The target is a Weeksellaceae protein containing a peptidase S24/S26A/S26B/S26C domain, and the sequence used may be just one domain of it. The site is a patch of beta strands and adjoining loops, and the binder is a 123-residue nanobody.

Target sequence: MIKDKETVFFAKVSGDSLSGIGIFDGNLLVIQKGMLPVENDIIVVFLNDEYYVKKYKPSYKRNSSELKEIRLKSENPAYNDLYADENSEFFYWGLVTSNINIFR

Starting nanobody: QVQLQESGGGLVQAGGSLRLSCTASGRTYIISSMGWFRQAPGKEREFVATVTWVGGSTDYADSVKGRFTISRDNAKNTVYLQMNSLKPEDTAVYYCAASRRLRSTRPENYDYWGQGTQVTVSS

All structures and outcomes here are model predictions, not experimental results. Residues are numbered sequentially along each chain, rather than by an antibody scheme. Every swap is in the binder and is made on the current lead, the best design so far.

Round 1 makes I30W and S32P in CDR1. The starting design has no reliable pose, so neither old residue has known contacts. The result is predicted to be a looser binder than the start. Its placement is also uncertain, leaving no structural explanation.

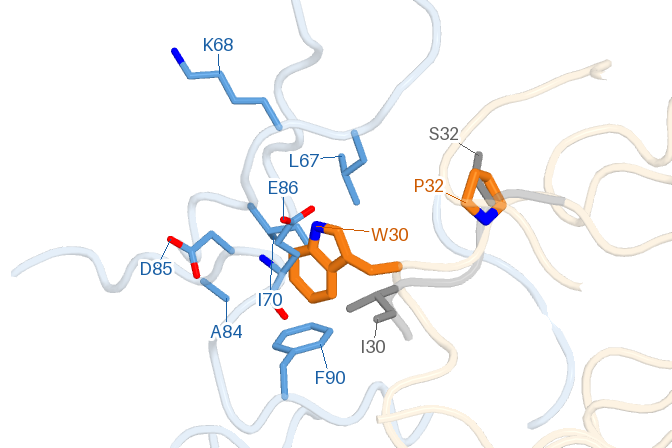
I30W and S32P near target Leu67, Ile70 and Phe90, with the old binder laid onto the new pose, old side chains gray, new ones orange and target residues blue. The close-ups each come from a single predicted structure, whose polar contacts are dashed; the text goes by what most predictions agree on, which may be fewer bonds.

Round 2 tries G55S in CDR2, again with no known contacts for the old residue. The variant shows better predicted binding and becomes the current lead. It now has a credible pose, with Ser55 grazing target Tyr56, Tyr60 and Leu67. Such light contact explains little, though replacing a flexible glycine may steady the loop.

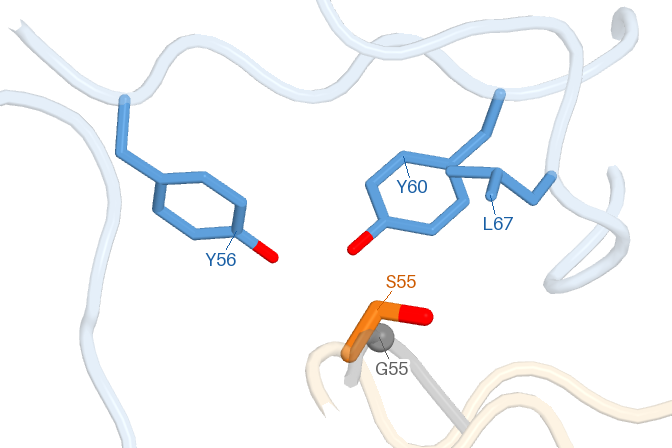
G55S with target Tyr56, Tyr60 and Leu67.

Round 3 pairs S32G with R103Y in CDR3. Ser32 hydrogen-bonds to the backbone of target Phe90, while Arg103 forms salt bridges with target Glu66 and Glu86 but sits near the like-charged Lys61. The variant is predicted to bind more strongly, and both swaps carry forward. Gly32 only brushes Phe90. Tyr103 packs against target Leu67, Asp85 and Glu86 and hydrogen-bonds to the Lys68 backbone. Trading mixed electrostatics for ring packing may help, but neither swap is isolated.

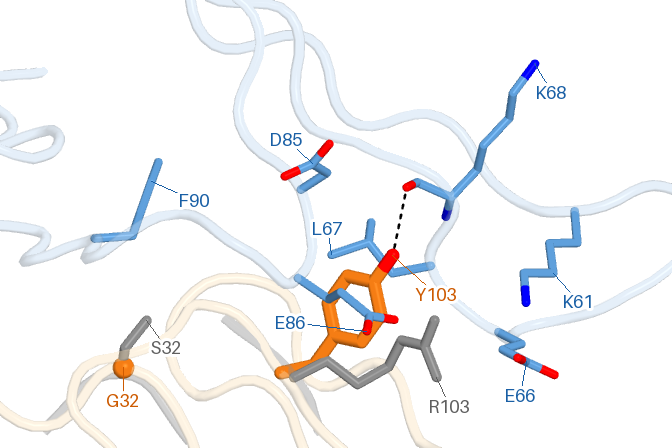
R103Y and S32G with target Lys61, Glu66, Leu67, Glu86 and Phe90.

Round 4 changes CDR3 with R101G and Y103P. Arg101 hydrogen-bonds to target Asn87 and the Glu86 backbone, and Tyr103 holds the contacts just described. The binder is expected to bind far less tightly, and no dependable pose remains. Both long side chains are gone, and glycine and proline may also distort the loop.

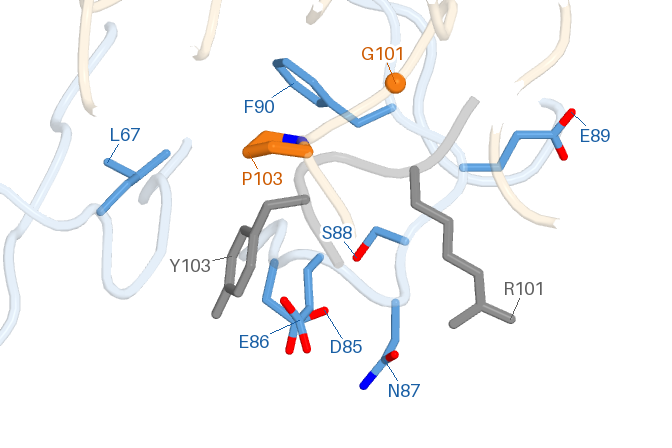
Y103P and R101G with target Leu67, Asp85, Glu86 and Asn87.

Round 5 combines S57D and R101H. Ser57, in CDR2, rests on target Tyr60 and Leu67, and Arg101 bonds to target Glu86 and Asn87. This is modelled as a much looser binder than the current lead. Asp57 adds a hydrogen bond to Tyr60, but His101 keeps only the Glu86 bond, and binder Asp59, Arg100 and Tyr103 all lose packing. Removing a positive charge and adding a negative one probably suits this acidic surface poorly.

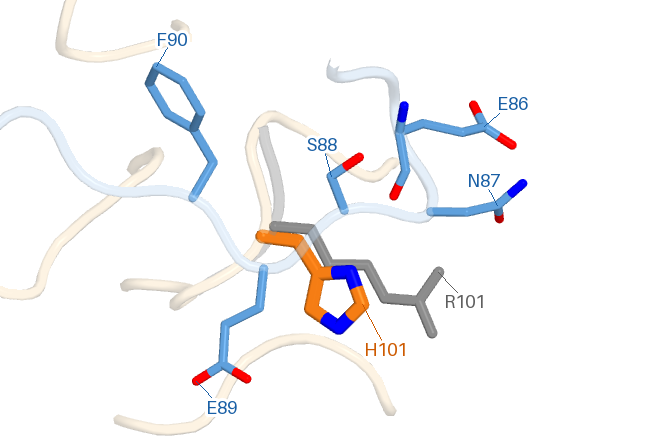
R101H with target Glu86, Asn87, Ser88 and Glu89.

Round 6 tests Y29F and D59G. Tyr29, in CDR1, skims target Phe91, and Asp59, in CDR2, lies against the like-charged target Glu66. Predicted binding is essentially unchanged, so the current lead stays. Phe29 packs on target Trp93 and the repulsion disappears, but binder Arg101 and Tyr103 lose their bonds to target Asn87 and Lys68. Gains and losses may cancel.

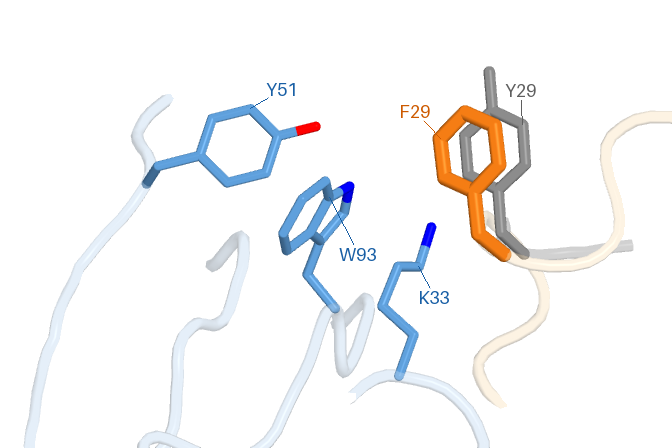
Y29F with target Lys33, Tyr51 and Trp93.

Round 7 makes R100K in CDR3. Arg100 packs on target Glu89 and Phe91, forms a salt bridge with Glu89 and pairs backbone to backbone with Phe90. The variant is predicted to bind about as strongly as the current lead and is not kept. Lys100 preserves the packing and backbone bond without the salt bridge, while binder Thr58 gains a hydrogen bond to target Ser65. The salt bridge itself therefore looks dispensable.

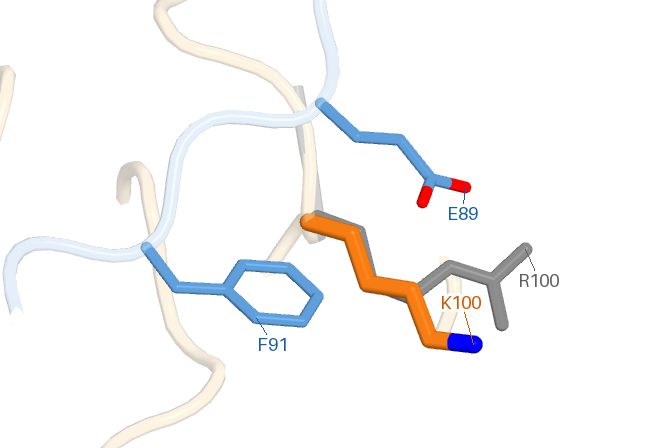
R100K with target Glu89 and Phe91.

Round 8 tries S57V, replacing the serine that rests on target Tyr60 and Leu67. The binder is expected to bind much less tightly. Val57 keeps those contacts and reaches target Glu66, and binder Tyr29 settles on target Phe91. However, binder Thr52 leaves Leu67, Arg100 leaves Phe91, and framework Asn74 loses its bond to the target Gly34 backbone. The extra bulk seems to shift the whole nanobody.

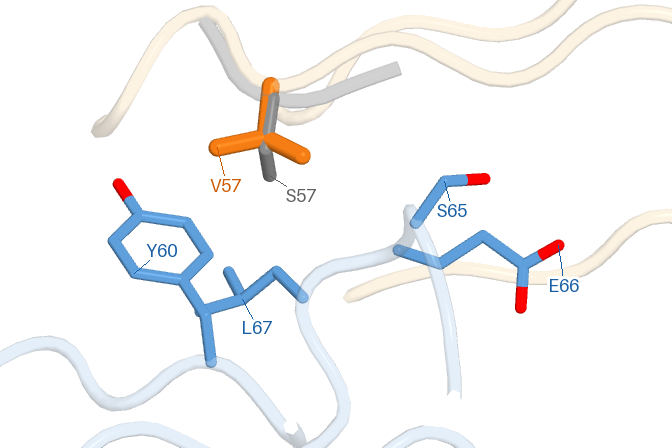
S57V with target Tyr60, Ser65, Glu66 and Leu67.

Round 9 brings V54Y and R101Y. Val54, in CDR2, nestles among target Pro37, Tyr56, Phe90 and Tyr92, while Arg101 bonds to target Glu86 and Asn87. The result is a far looser binder in the prediction. Tyr54 adds target Leu36, Ile70 and a hydrogen bond to Tyr56, but binder Thr52 and Ser57 lose their packing, with Ser57 bonding to the target backbone instead. Tyr101 lies along target Asn87, Ser88 and Glu89 without arginine's hydrogen bonds. Either a displaced CDR2 or the missing arginine could be responsible.

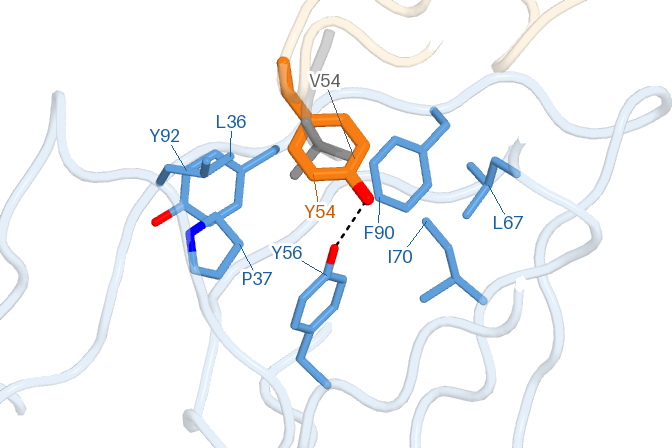
V54Y with target Leu36, Pro37, Tyr56, Ile70, Phe90 and Tyr92.

Round 10 joins Y29F to Y103Q. Tyr29 skims target Phe91, and Tyr103 spans target Leu67, Lys68, Asp85 and Glu86. The variant shows poorer predicted binding. Phe29 packs on target Phe91 and Trp93, but Gln103 retains only Glu86, and binder Arg100 and Arg101 also shed contacts. Since Y29F is tolerated in round 6, glutamine is the likelier cause.

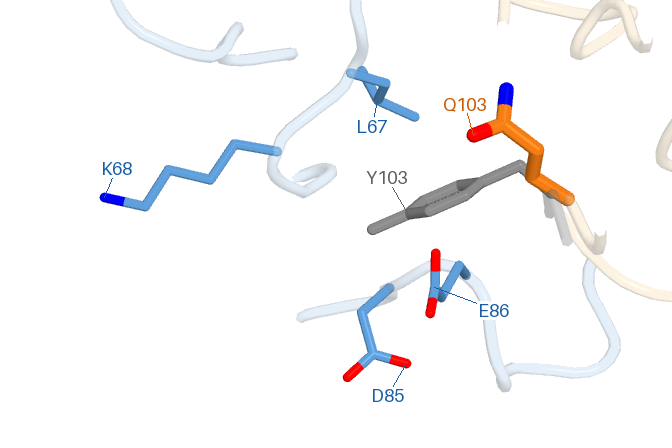
Y103Q with target Leu67, Lys68, Asp85 and Glu86.

Round 11 makes I30R and Y103R. Ile30 packs on target Phe91, and Tyr103 covers target Leu67, Asp85 and Glu86. The variant is computed to bind about as strongly as the current lead, which stays. Arg30 still lies on Phe91. Arg103 regains its salt bridges to target Glu66 and Glu86 and bonds to the Leu67 backbone, though it is again near Lys61. Charge pairing may substitute for ring packing here, which cautions against crediting round 3 to tyrosine alone.

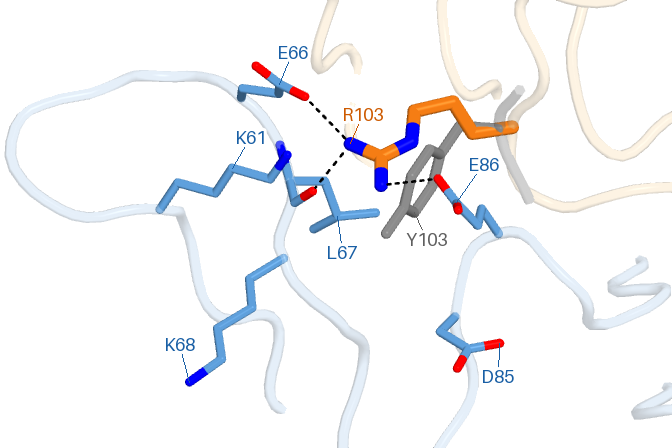
Y103R with target Lys61, Glu66, Leu67 and Glu86.

Round 12 combines R100K and L102I. Arg100 lies along target Glu89, Phe90 and Phe91. Leu102 sits among target Leu67, Ile70, Ala84, Asp85 and Phe90, with a backbone bond to Ser88. The binder is expected to bind far less tightly. Ile102 no longer reaches Ile70, Lys100 loses Phe91 and the salt bridge, and binder Tyr103 loses target Lys68 and Asp85. R100K alone is neutral, which points to isoleucine, whose branch near the backbone probably fits this pocket poorly.

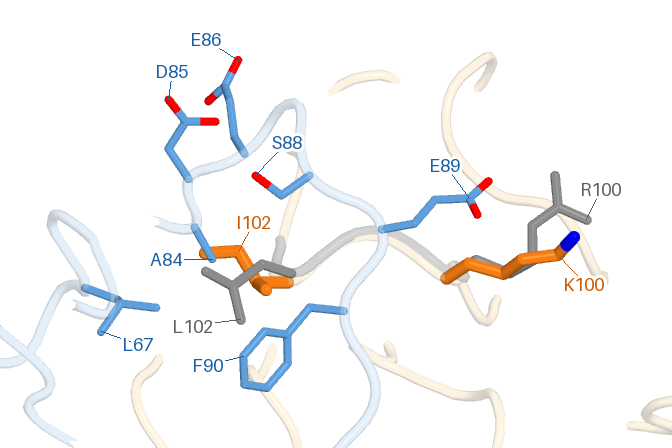
L102I and R100K with target Leu67, Ala84, Asp85, Glu89 and Phe90.

Round 13 tries Y29R and R100I, where Tyr29 grazes target Phe91 and Arg100 runs along target Glu89 to Phe91. The result is predicted to be a much looser binder and cannot be placed reliably. Isoleucine lacks the reach and charge shared by arginine and lysine, but Arg29 could also be at fault.

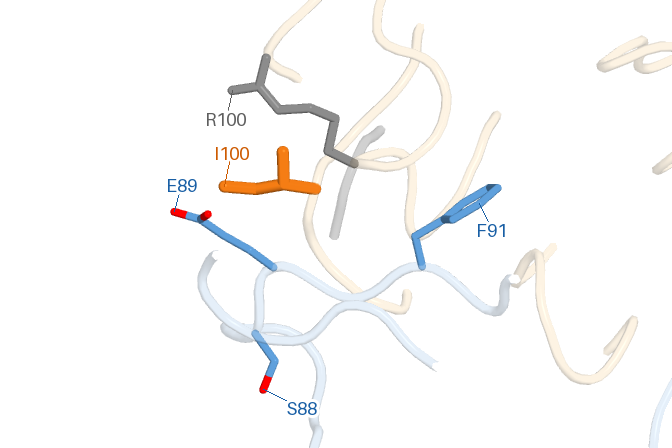
R100I with target Ser88, Glu89 and Phe91.

Round 14 makes R101V alone, replacing the arginine bonded to target Glu86 and Asn87. The variant shows far poorer predicted binding, with no trustworthy pose. This isolates position 101, and suggests that a short, greasy side chain cannot replace arginine beside this polar, acidic loop.

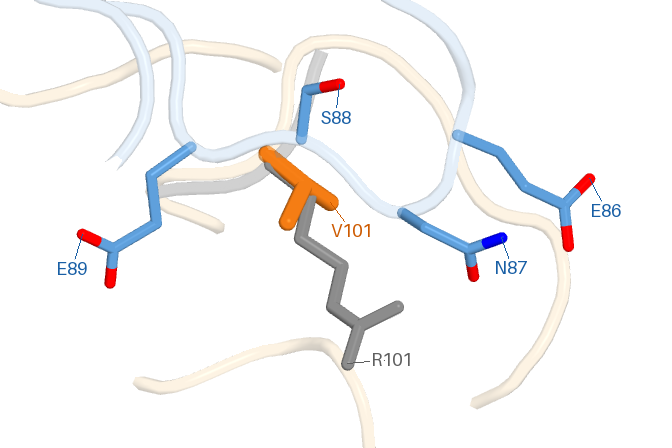
R101V with target Glu86, Asn87, Ser88 and Glu89, the variant laid onto the earlier design's pose.

Round 15 changes CDR1 with Y29D and I30S. Tyr29 brushes target Phe91, and Ile30 packs on it. The variant is predicted to bind more strongly and becomes the current lead. Asp29 and Ser30 touch Phe91 much as their predecessors do, so the contacts do not explain the gain.

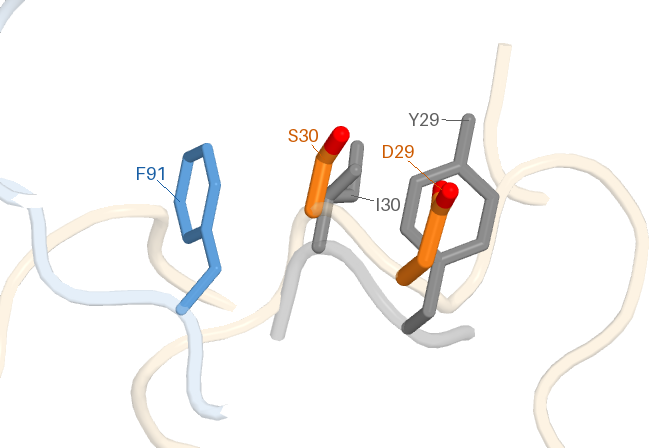
Y29D and I30S with target Phe91.

Round 16 pairs S57Y with R100L. Ser57 rests on target Tyr60 and Leu67, and Arg100 on target Glu89 and Phe91. The binder is expected to bind much less tightly, and its pose becomes uncertain. Crowding at 57 and the loss of a long cation at 100 are both plausible causes.

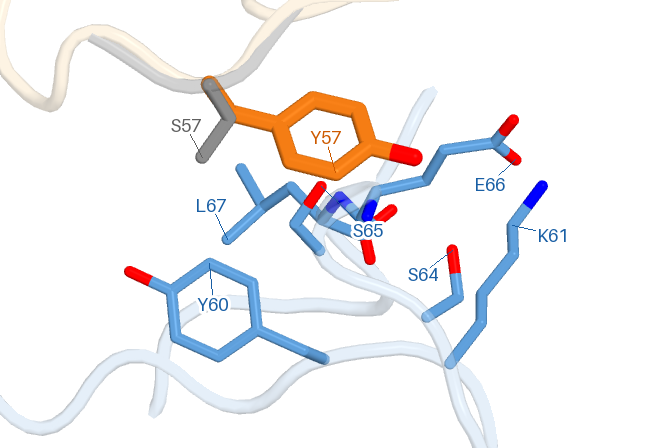
S57Y with target Tyr60, Glu66 and Leu67, the variant laid onto the earlier design's pose.

Round 17 tests S57Y with R101K. Ser57 touches target Tyr60 and Leu67, and Arg101 bonds to the target Glu86 backbone. This is modelled as a far looser binder than the current lead. Tyr57 exchanges Tyr60 for target Glu66, Lys101 moves to target Asn87 and Ser88, and binder Asp59 and Tyr103 lose packing. Keeping the charge at 101 does not save this pair, although tyrosine's bulk alone might account for the loss.

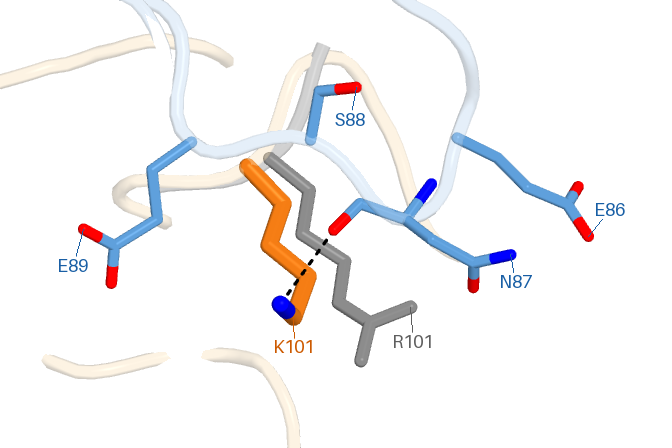
R101K with target Glu86, Asn87, Ser88 and Glu89.

Round 18 makes I31Y in CDR1 and S55T in CDR2. Ile31 only grazes target Phe90 and Phe91, as Ser55 does target Tyr56, Tyr60 and Leu67. The variant shows better predicted binding and becomes the current lead. Tyr31 remains peripheral, while Thr55 packs on target Leu67 and Ile70. Binder Asp29 gains a hydrogen bond to target Trp93, as Ser30 and Asp59 ease off target Phe91 and Glu66. Threonine's methyl group on a hydrophobic patch is a plausible contributor, though it is not tested alone.

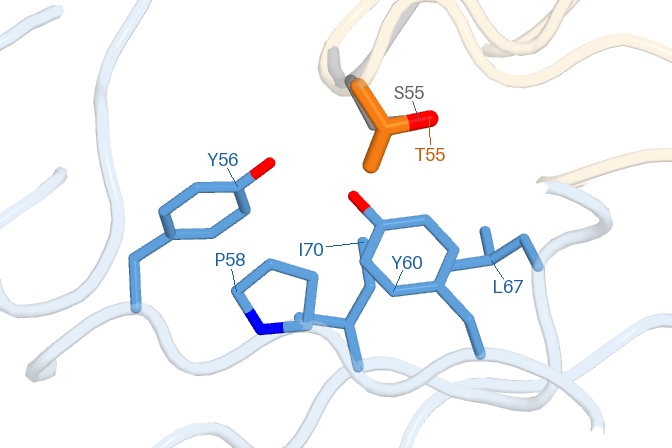
S55T with target Tyr56, Tyr60, Leu67 and Ile70.

Round 19 combines G32D and L102I. Gly32 skims target Phe90 and Phe91, and Leu102 fills the pocket between target Leu67, Ile70, Ala84 and Phe90. The variant is predicted to bind far less strongly. Asp32 presses a charge against both phenylalanines, and Ile102 loses Ile70, Ala84 and the backbone bond to target Ser88. Binder Asp29 and Tyr103 lose hydrogen bonds, and new contacts from binder Thr28 and Ser57 evidently do not compensate. The damage around 102 echoes round 12, though Asp32 may add to it.

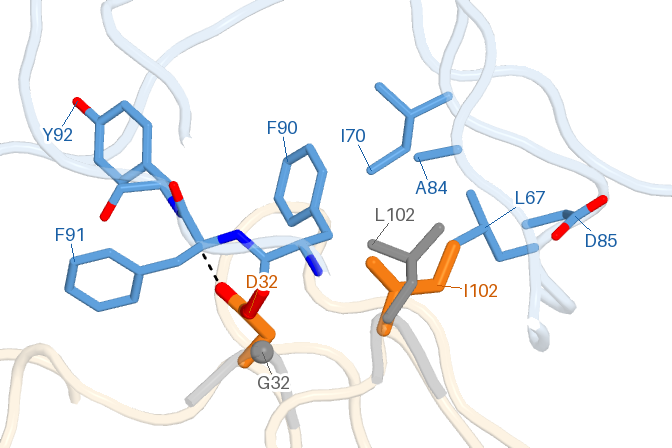
L102I and G32D with target Leu67, Ile70, Ala84, Phe90 and Phe91.

The best design is the one from round 18, carrying Y29D, I30S, I31Y, S32G, G55T and R103Y relative to the start. It is predicted to bind far better than the starting nanobody, with a confidently modelled interface.

Final nanobody: QVQLQESGGGLVQAGGSLRLSCTASGRTDSYGSMGWFRQAPGKEREFVATVTWVTGSTDYADSVKGRFTISRDNAKNTVYLQMNSLKPEDTAVYYCAASRRLYSTRPENYDYWGQGTQVTVSS

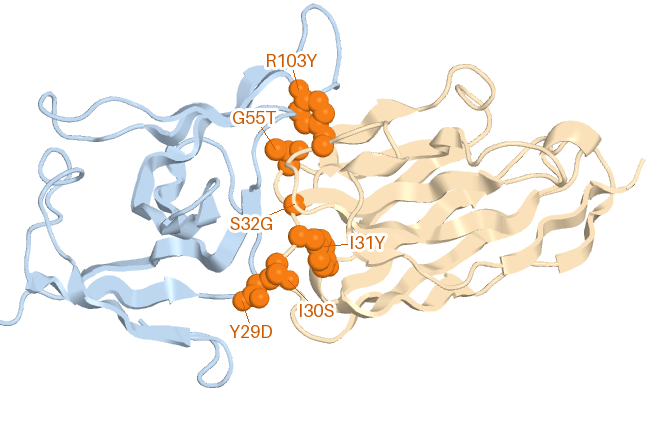
The whole final complex, with the target pale blue, the binder pale orange and side chains that differ from the start as orange spheres.

The predictions favor a binder anchored by CDR3 positions 100 to 103, with backbone bonds to target Ser88 and Phe90. Position 100 suits a long cation, arginine or lysine, over target Glu89 and Phe91. Position 101 favors arginine beside target Glu86. Position 102 favors leucine, reaching target Ile70 in the hydrophobic pocket, and 103 suits tyrosine or possibly arginine.

In CDR2, the favored side chains are compact: Val54 against the target's aromatic cluster, Thr55 on target Leu67 and Ile70, and Ser57 on Leu67. Binder Thr52 also rests on Leu67, and framework Asn74 holds target Gly34 and Leu36. CDR1 is more tolerant, with Asp29 finally forming a salt bridge to target Lys33 and a hydrogen bond to Trp93.

The predictions argue against enlarging Ser57, replacing Arg101, putting isoleucine at 102, or using an aliphatic residue at 100, although only S57V and R101V show such losses in isolation. Extra contacts at one position are a poor bargain when they unseat the rest of the interface.